The target was a glycoside hydrolase family 23 protein from Hypocreales.

Target sequence: MKFSFASLLACAGLATALPSSVISSTELSAPEGVNIESRSTNGNVTDKGIARFDNGNIWDGQGNGTDSYKLYLGNGTTAAGWPSIESWVSFGNMFENYKLTIQWACQNLNWRLPNNNDDEIEAIYNGIQLAANATGVDHRFILAVIMQESHGCPRVNTTNLGVRNPGLMQNHNGDASCNDNKKLTTPCPTSTIHKMIMEGTAGTSSGAGLSHCINESGRSDVSDYYRAARIYNSGSLSKTGDLQSNIATHCYASDIANRLTGWVYAKSTCTCDTDPKSCNVSKN

Starting binder sequence: MSEEELAEARRRLQLLIKGVNFEVKAVFAAKGRKLKGADLELVIEEGILRVEMELAPSGEEATVEVPLPDDLFDEEAAKRFFETLREKLEELLQ

Co-folded model of the target and the binder:
């Protein structure tokens, strides 16, 4: 069997590759048929204490963090053991640490899907920055969700189970896609990649984005993000407040918290599917 | 089913559940009604999905029940499922 990530050489000298100066937000057009600047407060993070963007500061956290996995259970608060926002990695380091994964994401999902080229990787980087600027959603949180949903493959399959979930962020009722019914678009156009990220972050007229999930979570501490991750993945919180409970991807929020603190390659220690009692969950 | 088919069926069930949670919220918004908080409870028993809700502002409990699609790999069955869900929610909120 191929060792997808184990067969890749350690990146020598790549640590500083993605400066914020690649593009400015004023030079980019909105995705096809969407005027991002005219979106309602539903497209913006409304709590000014939570809203966060600084395009010029991508060294905004704890460096690289630690490539490890801790299983997080409970309500997403630091009192429940979840990472504080002060423990989050910096965006620049986070993106660099995932760059190799993004580069190989498509073939690692399906050998027939062409991998990202340099323009597509750049479009992902700039698309995150544009969406963060437009919505106030933390750019690290956007990246964590992209890595969770698609590993950065813009040609990930669109599943239509009565409702579309397309693209890099697999957002509910999303429009932008580079793989509809096995019709691939390679390379995925820059405008399409930017639209995927904007739709997953700001939402569409018919689908919630990360900003909506953050606003629905309604917390003023770091748990706002972990709760939003659960809402984004499953559409709802649970009555108990436990982010792992009910019919959901049990460790989705735990995975996001680990990505935000440096998890890249370490083996997940999530046991919620194999040993539900270990997570205080019922069988689904 | 093979292990591969079972894993895909589970993934499709999770996507269906995500869709239910968002569709409930969309119907409530369209009717000018609110749920208490972001909390929904979804229960599956004997091929029936039961959606348990708390209505705002009272906290009154309400439920709707919808037969699951016969086949999670059938897109048309999934569409009919969401049509039925929407109809039952609209009846609840009259």
């Amino acid at each position: 069997m191929k060792f997808s990530f184990a067969s890749l050489l350690a990146c020598a000298g790549l640590a500083t590759a993605l400066p914020s100066s690649v593009i400015s937000s004023t030079e980019l057009s909105a995705p096809e048929g969407v005027n991002i600047e005219s979106r309602s407060t539903n497209g913006n993070v409304t709590d000014k204490g939570i809203a966060r963007f600084d395009n010029g500061n991508i060294w905004d956290g704890q460096g690289n963090g630690t490539d490890s996995y801790k299983l997080y259970l409970g309500n997403g608060t630091t009192a429940a053991g979840w990472p504080s926002i002060e423990s989050w990695v910096s965006f620049g380091n986070m993106f660099e640490n995932y760059k190799l994964t993004i580069q190989w994401a498509c073939q690692n999902l399906n050998w027939r899907l062409p991998n990202n080229n340099d323009d597509e990787i750049e479009a992902i980087y700039n698309g995150i920055q544009l969406a963060a600027n437009a919505t106030g959603v933390d750019h690290r949180f956007i990246l964590a969700v992209i890595m969770q949903e698609s590993h950065g493959c813009p040609r990930v399959n669109t599943t239509n189970l009565g409702v579309r979930n397309p693209g890099l962020m697999q957002n509910h009722n999303g429009d932008a896609s580079c793989n509809d019914n096995k019709k691939l678009t390679t390379p995925c156009p820059t405008s399409t990649i930017h639209k995927m990220i904007m739709e997953g972050t700001a939402g569409t007229s018919s689908g919630a984005g990360l900003s909506h999930c953050i606003n629905e979570s309604g917390r003023s501490d770091v748990s706002d993000y972990y709760r939003a991750a659960r809402i984004y993945n499953s559409g709802s919180l649970s009555k108990t407040g436990d982010l792992q409970s009910n019919i959901a991807t049990h460790c989705y929020a735990s995975d996001i918290a680990n990505r935000l603190t440096g998890w890249v390659y370490a083996k997940s220690t999530c046991t919620c599917d194999t040993d539900p009692k270990s997570c205080n969950v019922s069988k689904n | 089913m093979s292990e591969e088919e079972l894993a895909e069926a589970r993934r499709r069930l999770q996507l269906l559940i995500k869709g239910v949670n968002f569709e409930v919220k969309a119907v409530f918004a369209a009717k000018g009604r609110k749920l208490k908080g972001a909390d929904l409870e979804l229960v599956i028993e004997e091929g029936i999905l039961r959606v348990e809700m708390e209505l705002a502002p009272s906290g009154e409990e309400a439920t709707v029940e919808v037969p699951l699609p016969d086949d999670l790999f059938d897109e048309e069955a999934a569409k009919r499922f969401f049509e039925t869900l929407r109809e039952k929610l609209e009846e609840l909120l009259q």

All structures and effects on binding were computed, not measured, and reflect a prediction model's judgment of the interface.

The first step, F22Q+A38L+L72P, was predicted to be harmful. In the binder's first helix, Gln22 kept Phe22's contact with target His172 but not with Ala208 or Gly235. In the first strand, Leu38 lost a backbone hydrogen bond to target Ser236, while loop residue Pro72 met the target's N-terminus. No single edit could be blamed, and the starting design remained the running best.

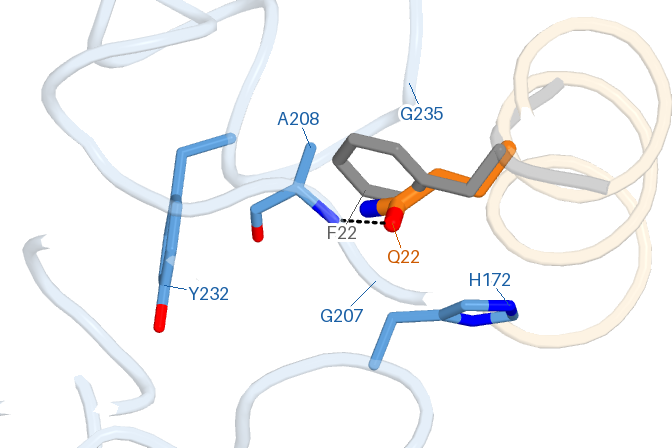
F22Q near target His172, Ala208 and Gly235, with the old side chain gray, the new one orange and target residues blue. Each close-up shows one of several predicted models, with close polar atoms joined by dashes; a bond that most other predictions lack is treated as absent in the text.

With F22L alone, predicted affinity rose sharply. Leu22 still lay against target His172 and Gly235, and the binder settled into a new position where its Arg10 formed a salt bridge with target Asp273. A smaller hydrophobic side chain may have let the helix seat better. This became the running best.

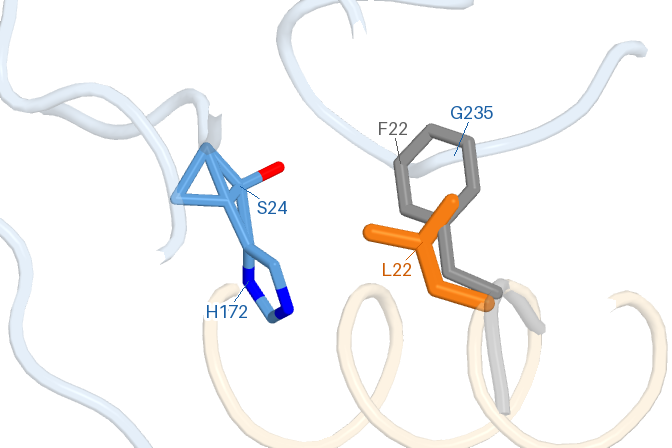
F22L beside target His172 and Gly235, with the old binder overlaid on the new pose.

Next, E3L+R10I was expected to reduce affinity greatly. Neither side chain at helix position 3 held a lasting contact. Binder Arg10 had engaged target Ala248 and Asp273, whereas Ile10 only grazed Cys11 and Ala15, making this the likelier cause.

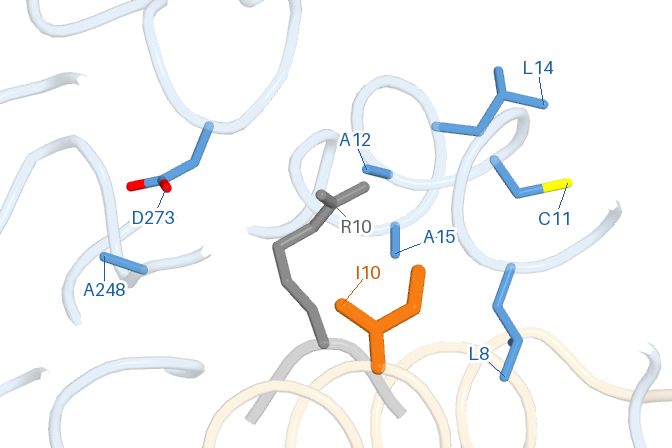
R10I with target Cys11, Ala15, Ala248 and Asp273.

The A7V+K25Y+E75H variant was far less likely to bind, by the model. It could not be placed reliably, so its contacts were unknown. Tyrosine could not reproduce binder Lys25's salt bridge to target Glu216, a plausible cost, although binder Glu75 in the second helix had also touched target Asn160.

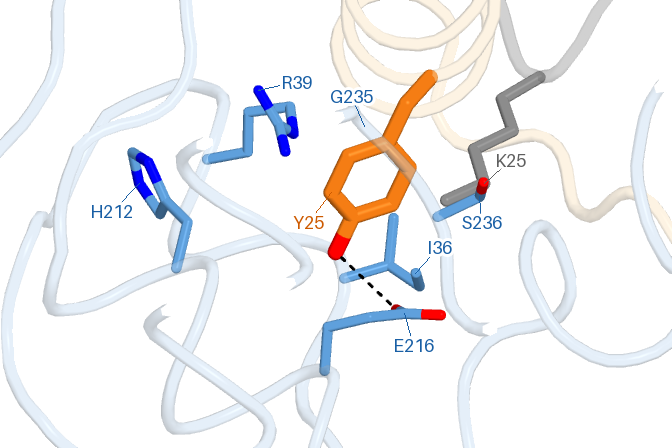
K25Y with target Glu216 and Gly235.

Predicted affinity fell steeply with K18L+I44M+D71F. Helix residue Leu18 rested on target His172 and Ser234 but lacked lysine's hydrogen bond to the Tyr232 backbone. In the binder's loops, Met44 reached target Ala6 and Ala15, and Phe71 lost aspartate's bond to the backbone of target Phe3. Either polar loss may have mattered.

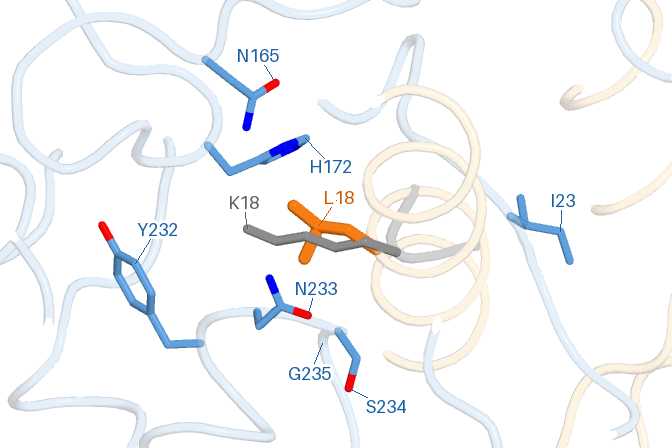
K18L with target His172, Tyr232 and Ser234.

The pair L6R+L22M was predicted to be harmless, but no improvement. Binder Arg6 gave up leucine's contact with target Cys11, and Met22 kept target His172 while leaving Gly235. The running best still carried only F22L.

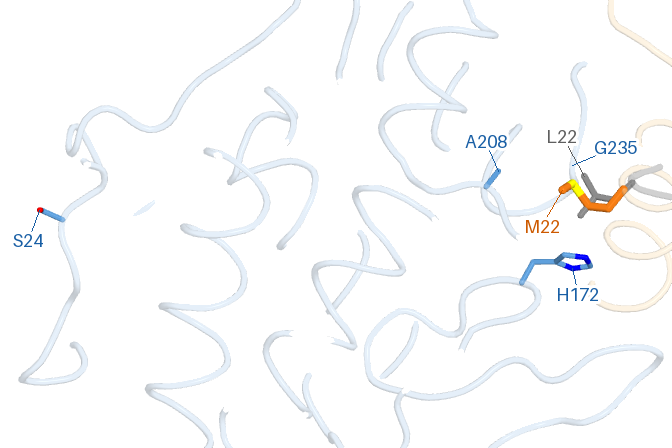
L22M with target His172, Ala208 and Gly235.

The combination L22M+L40Q+L42I was predicted to bind better. On the binder's first strand, Gln40 made a backbone hydrogen bond to target Asn246, where Leu40 had no stable partner. Ile42 nestled against target Phe5, Leu9 and Ile247, a hydrophobic patch suited to its branched side chain. Binder Ala38 and Asp39 also gained hydrogen bonds, although Arg10 lost its salt bridge. Since Met22 had brought no gain alongside L6R, the strand edits seemed the likelier source. All three were carried forward.

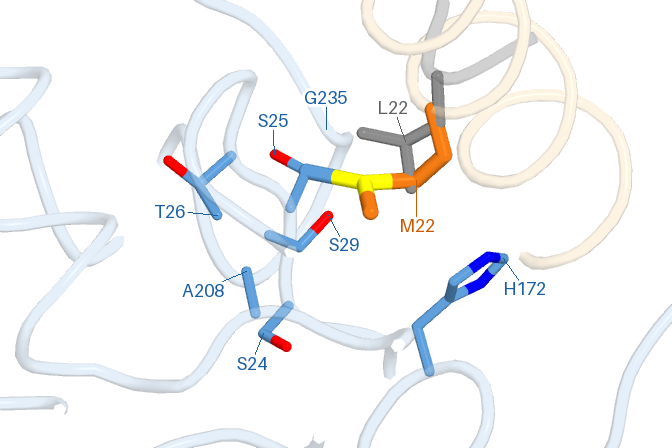
L22M with target Ser24, His172, Ala208 and Gly235.

The step R10L+R11L+L16M was predicted to be very harmful. Binder Arg10 had hydrogen-bonded to the backbone of target Cys11, and Arg11 to target Thr159 and Gln170. Leucine side chains could make none of these bonds, and Met16 moved from target Leu161 to Phe5. This stretch of helix apparently needed some polar partners for the target.

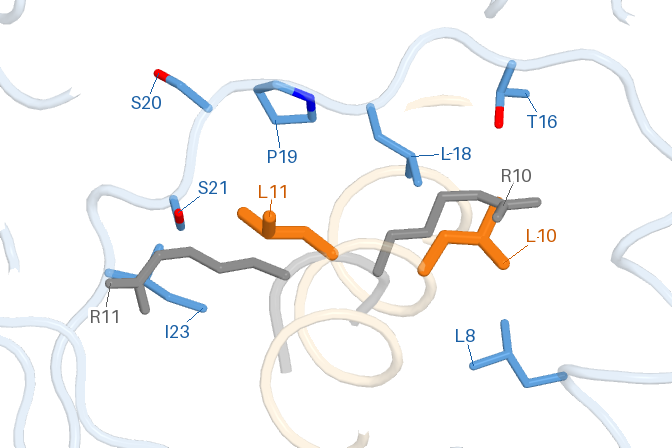
R11L and R10L with target Leu8, Thr16 and Leu18.

With L15R+K18Y+L68V, the design was predicted to bind much worse. Helix residue Arg15 kept leucine's neighbours and added hydrogen bonds to target Thr159 and Asn165, while loop residue Val68 traded target Phe5 for Phe3. Tyr18 lost the bond to target Tyr232. That loss, or a charge beside target Leu161, may have outweighed the new bonds.

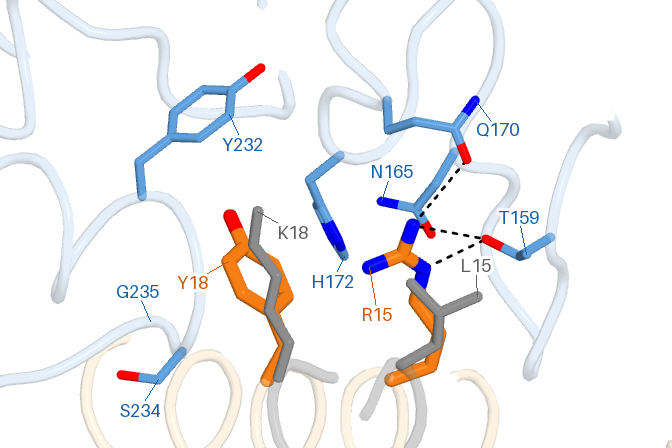
K18Y and L15R with target Thr159, Asn165, His172 and Tyr232.

R12T+L15S was expected to lower affinity substantially. Binder Leu15 had spanned target Thr159, Leu161 and Asn165, but the short, polar Ser15 reached only Thr159. Thr12 moved from target Thr159 to Leu8 and Leu161. Thinner packing at position 15 was a reasonable explanation, though it was not tested alone.

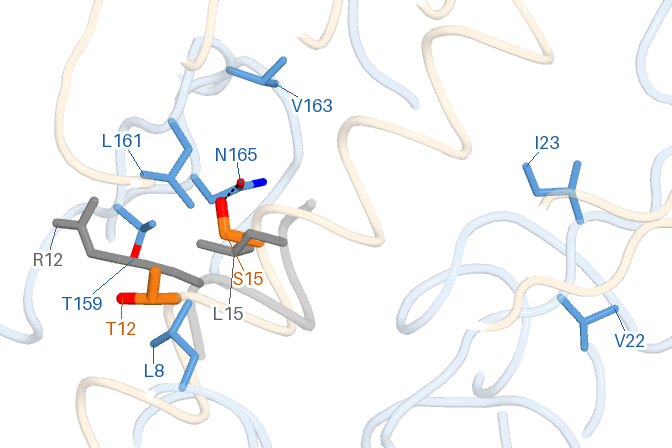
L15S and R12T with target Thr159, Leu161 and Asn165.

After K18S+K34R, predicted affinity dropped markedly. Binder loop position 34 had no persistent contact before or after. Ser18 touched target Ser234 but lost Asn233 and the bond to Tyr232, suggesting that a hydrogen-bond donor here also needed lysine's reach.

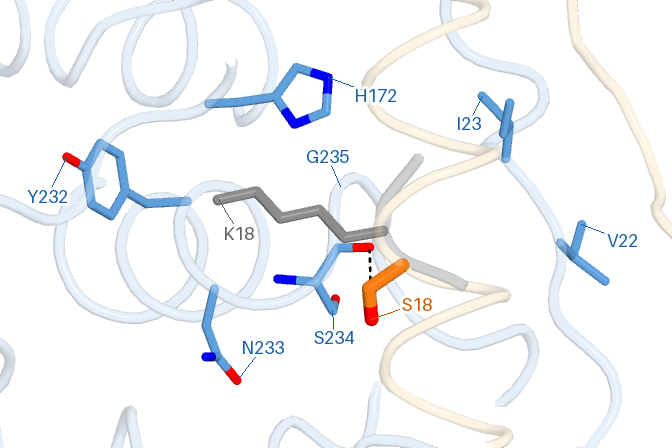
K18S with target Tyr232, Asn233 and Ser234.

The pair L6R+L55I was predicted to be helpful. Binder Arg6 lay against target Cys11 as leucine had, and position 55 in the second strand made no regular contact in either form. Elsewhere, binder Ala38 gained a backbone hydrogen bond to target Ser236, while Gln14 lost its bond to target Thr249. These contacts did not clearly explain the gain. Both edits joined the running best.

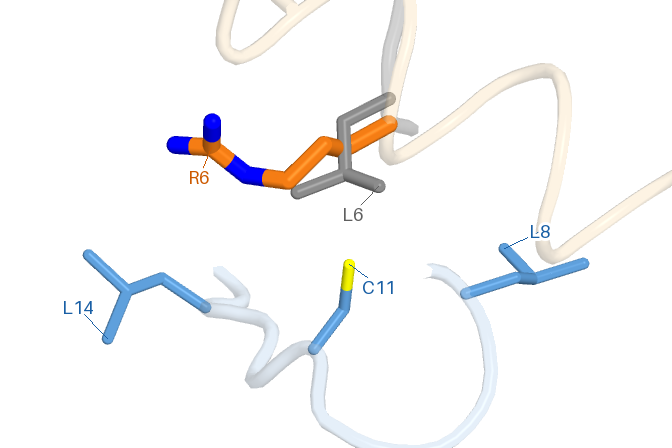
L6R with target Leu8, Cys11 and Leu14.

On its own, A38L made binding less likely, by the model. Leu38 preserved the backbone pairing with target Leu237, but merely leaned on Ser236 where alanine's backbone had formed a hydrogen bond. Extra bulk probably hindered the strand's close approach, consistent with the first step.

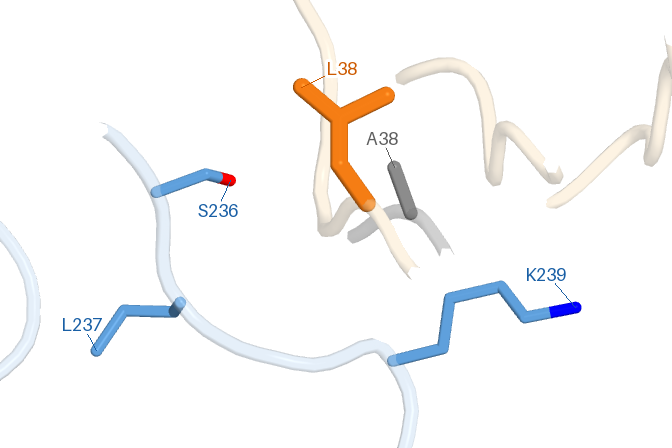
A38L with target Ser236, Leu237 and Lys239.

R10K left predicted affinity essentially unchanged. Binder Arg10 had contacted target Cys11 and the Ala12 backbone, whereas Lys10 formed a salt bridge with target Asp273. One long, positive side chain seemed able to stand in for another, and the running best kept arginine.

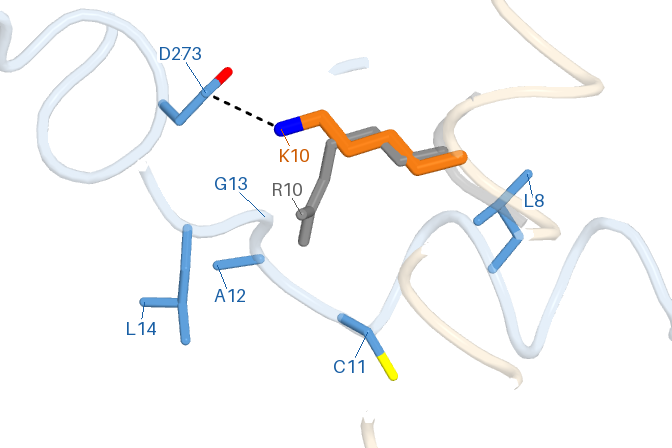
R10K with target Cys11, Ala12 and Asp273.

The single edit Q40H was predicted to be strongly harmful. His40 lost the backbone hydrogen bond to target Asn246 and only brushed Leu237. The binder shifted, and its Leu13 left target Leu8 and Ile247. Because the lost bond belonged to the main chain, the ring presumably acted indirectly by unseating the strand.

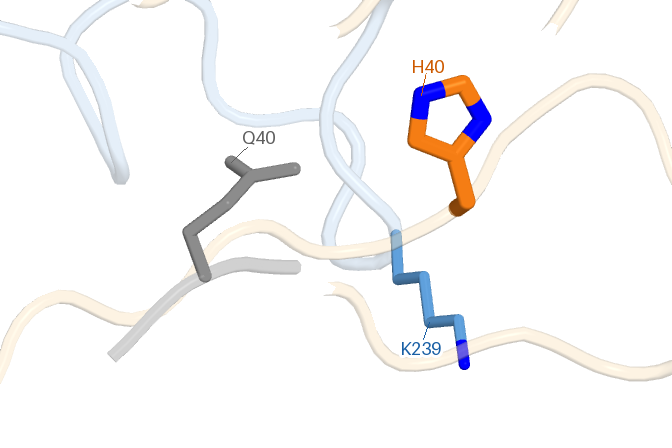
Q40H near target Lys239, with the old binder overlaid on the new pose.

M22Q+L35M+E41N was predicted to bind far worse. Binder Gln22 still touched target His172, loop residue Met35 found no lasting partner, and strand residue Asn41 exchanged target Lys283 for Lys239 and a hydrogen bond to Asn246. The helix lost contacts with target Cys11, Leu161 and Ile247. Polarity at position 22 or the loss of a negative charge near target lysines could have contributed, and the edits were dropped.

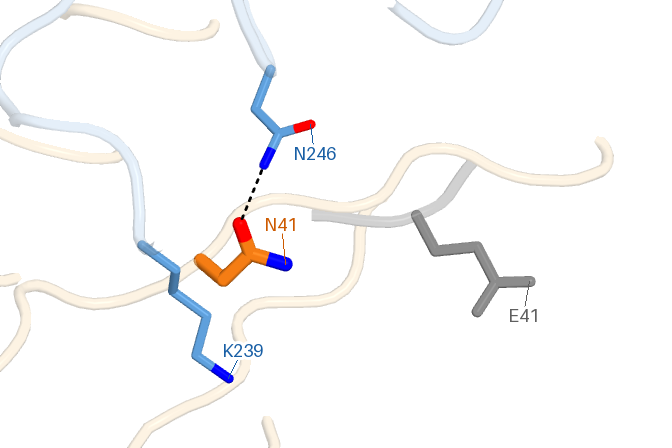
E41N near target Lys239 and Asn246, with the old binder overlaid on the new pose.

The best design overall carried L6R+F22M+L40Q+L42I+L55I. It was predicted to bind far better than the start, with a confidently modelled interface.

Final binder sequence: MSEEERAEARRRLQLLIKGVNMEVKAVFAAKGRKLKGADQEIVIEEGILRVEMEIAPSGEEATVEVPLPDDLFDEEAAKRFFETLREKLEELLQ

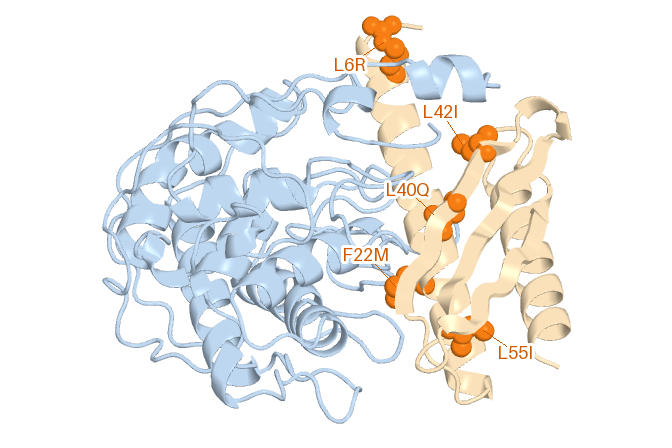
The final complex, with the target pale blue, the binder pale orange and side chains that differ from the start as orange spheres.

The predictions favored a binder that held this target with its first helix and first strand. On the helix, they favored Lys18 reaching the target's Tyr232 backbone, Lys25 pairing with target Glu216, arginine or lysine at position 10, and Leu15 covering target Thr159, Leu161 and Asn165. Much of that evidence came from combined edits. Position 22, against target His172, did best with leucine or methionine, both hydrophobic and less bulky than phenylalanine.

On the strand, the predictions favored a small Ala38 and a flexible Gln40, whose backbones bonded to target Ser236, Leu237 and Asn246, together with Ile42 on the hydrophobic patch and acidic residues near target Lys239 and Lys283. They argued directly against leucine at position 38 and histidine at 40. They also disfavored combinations that put glutamine at 22, made position 15 polar, or stripped the positive charge from positions 10, 18 or 25.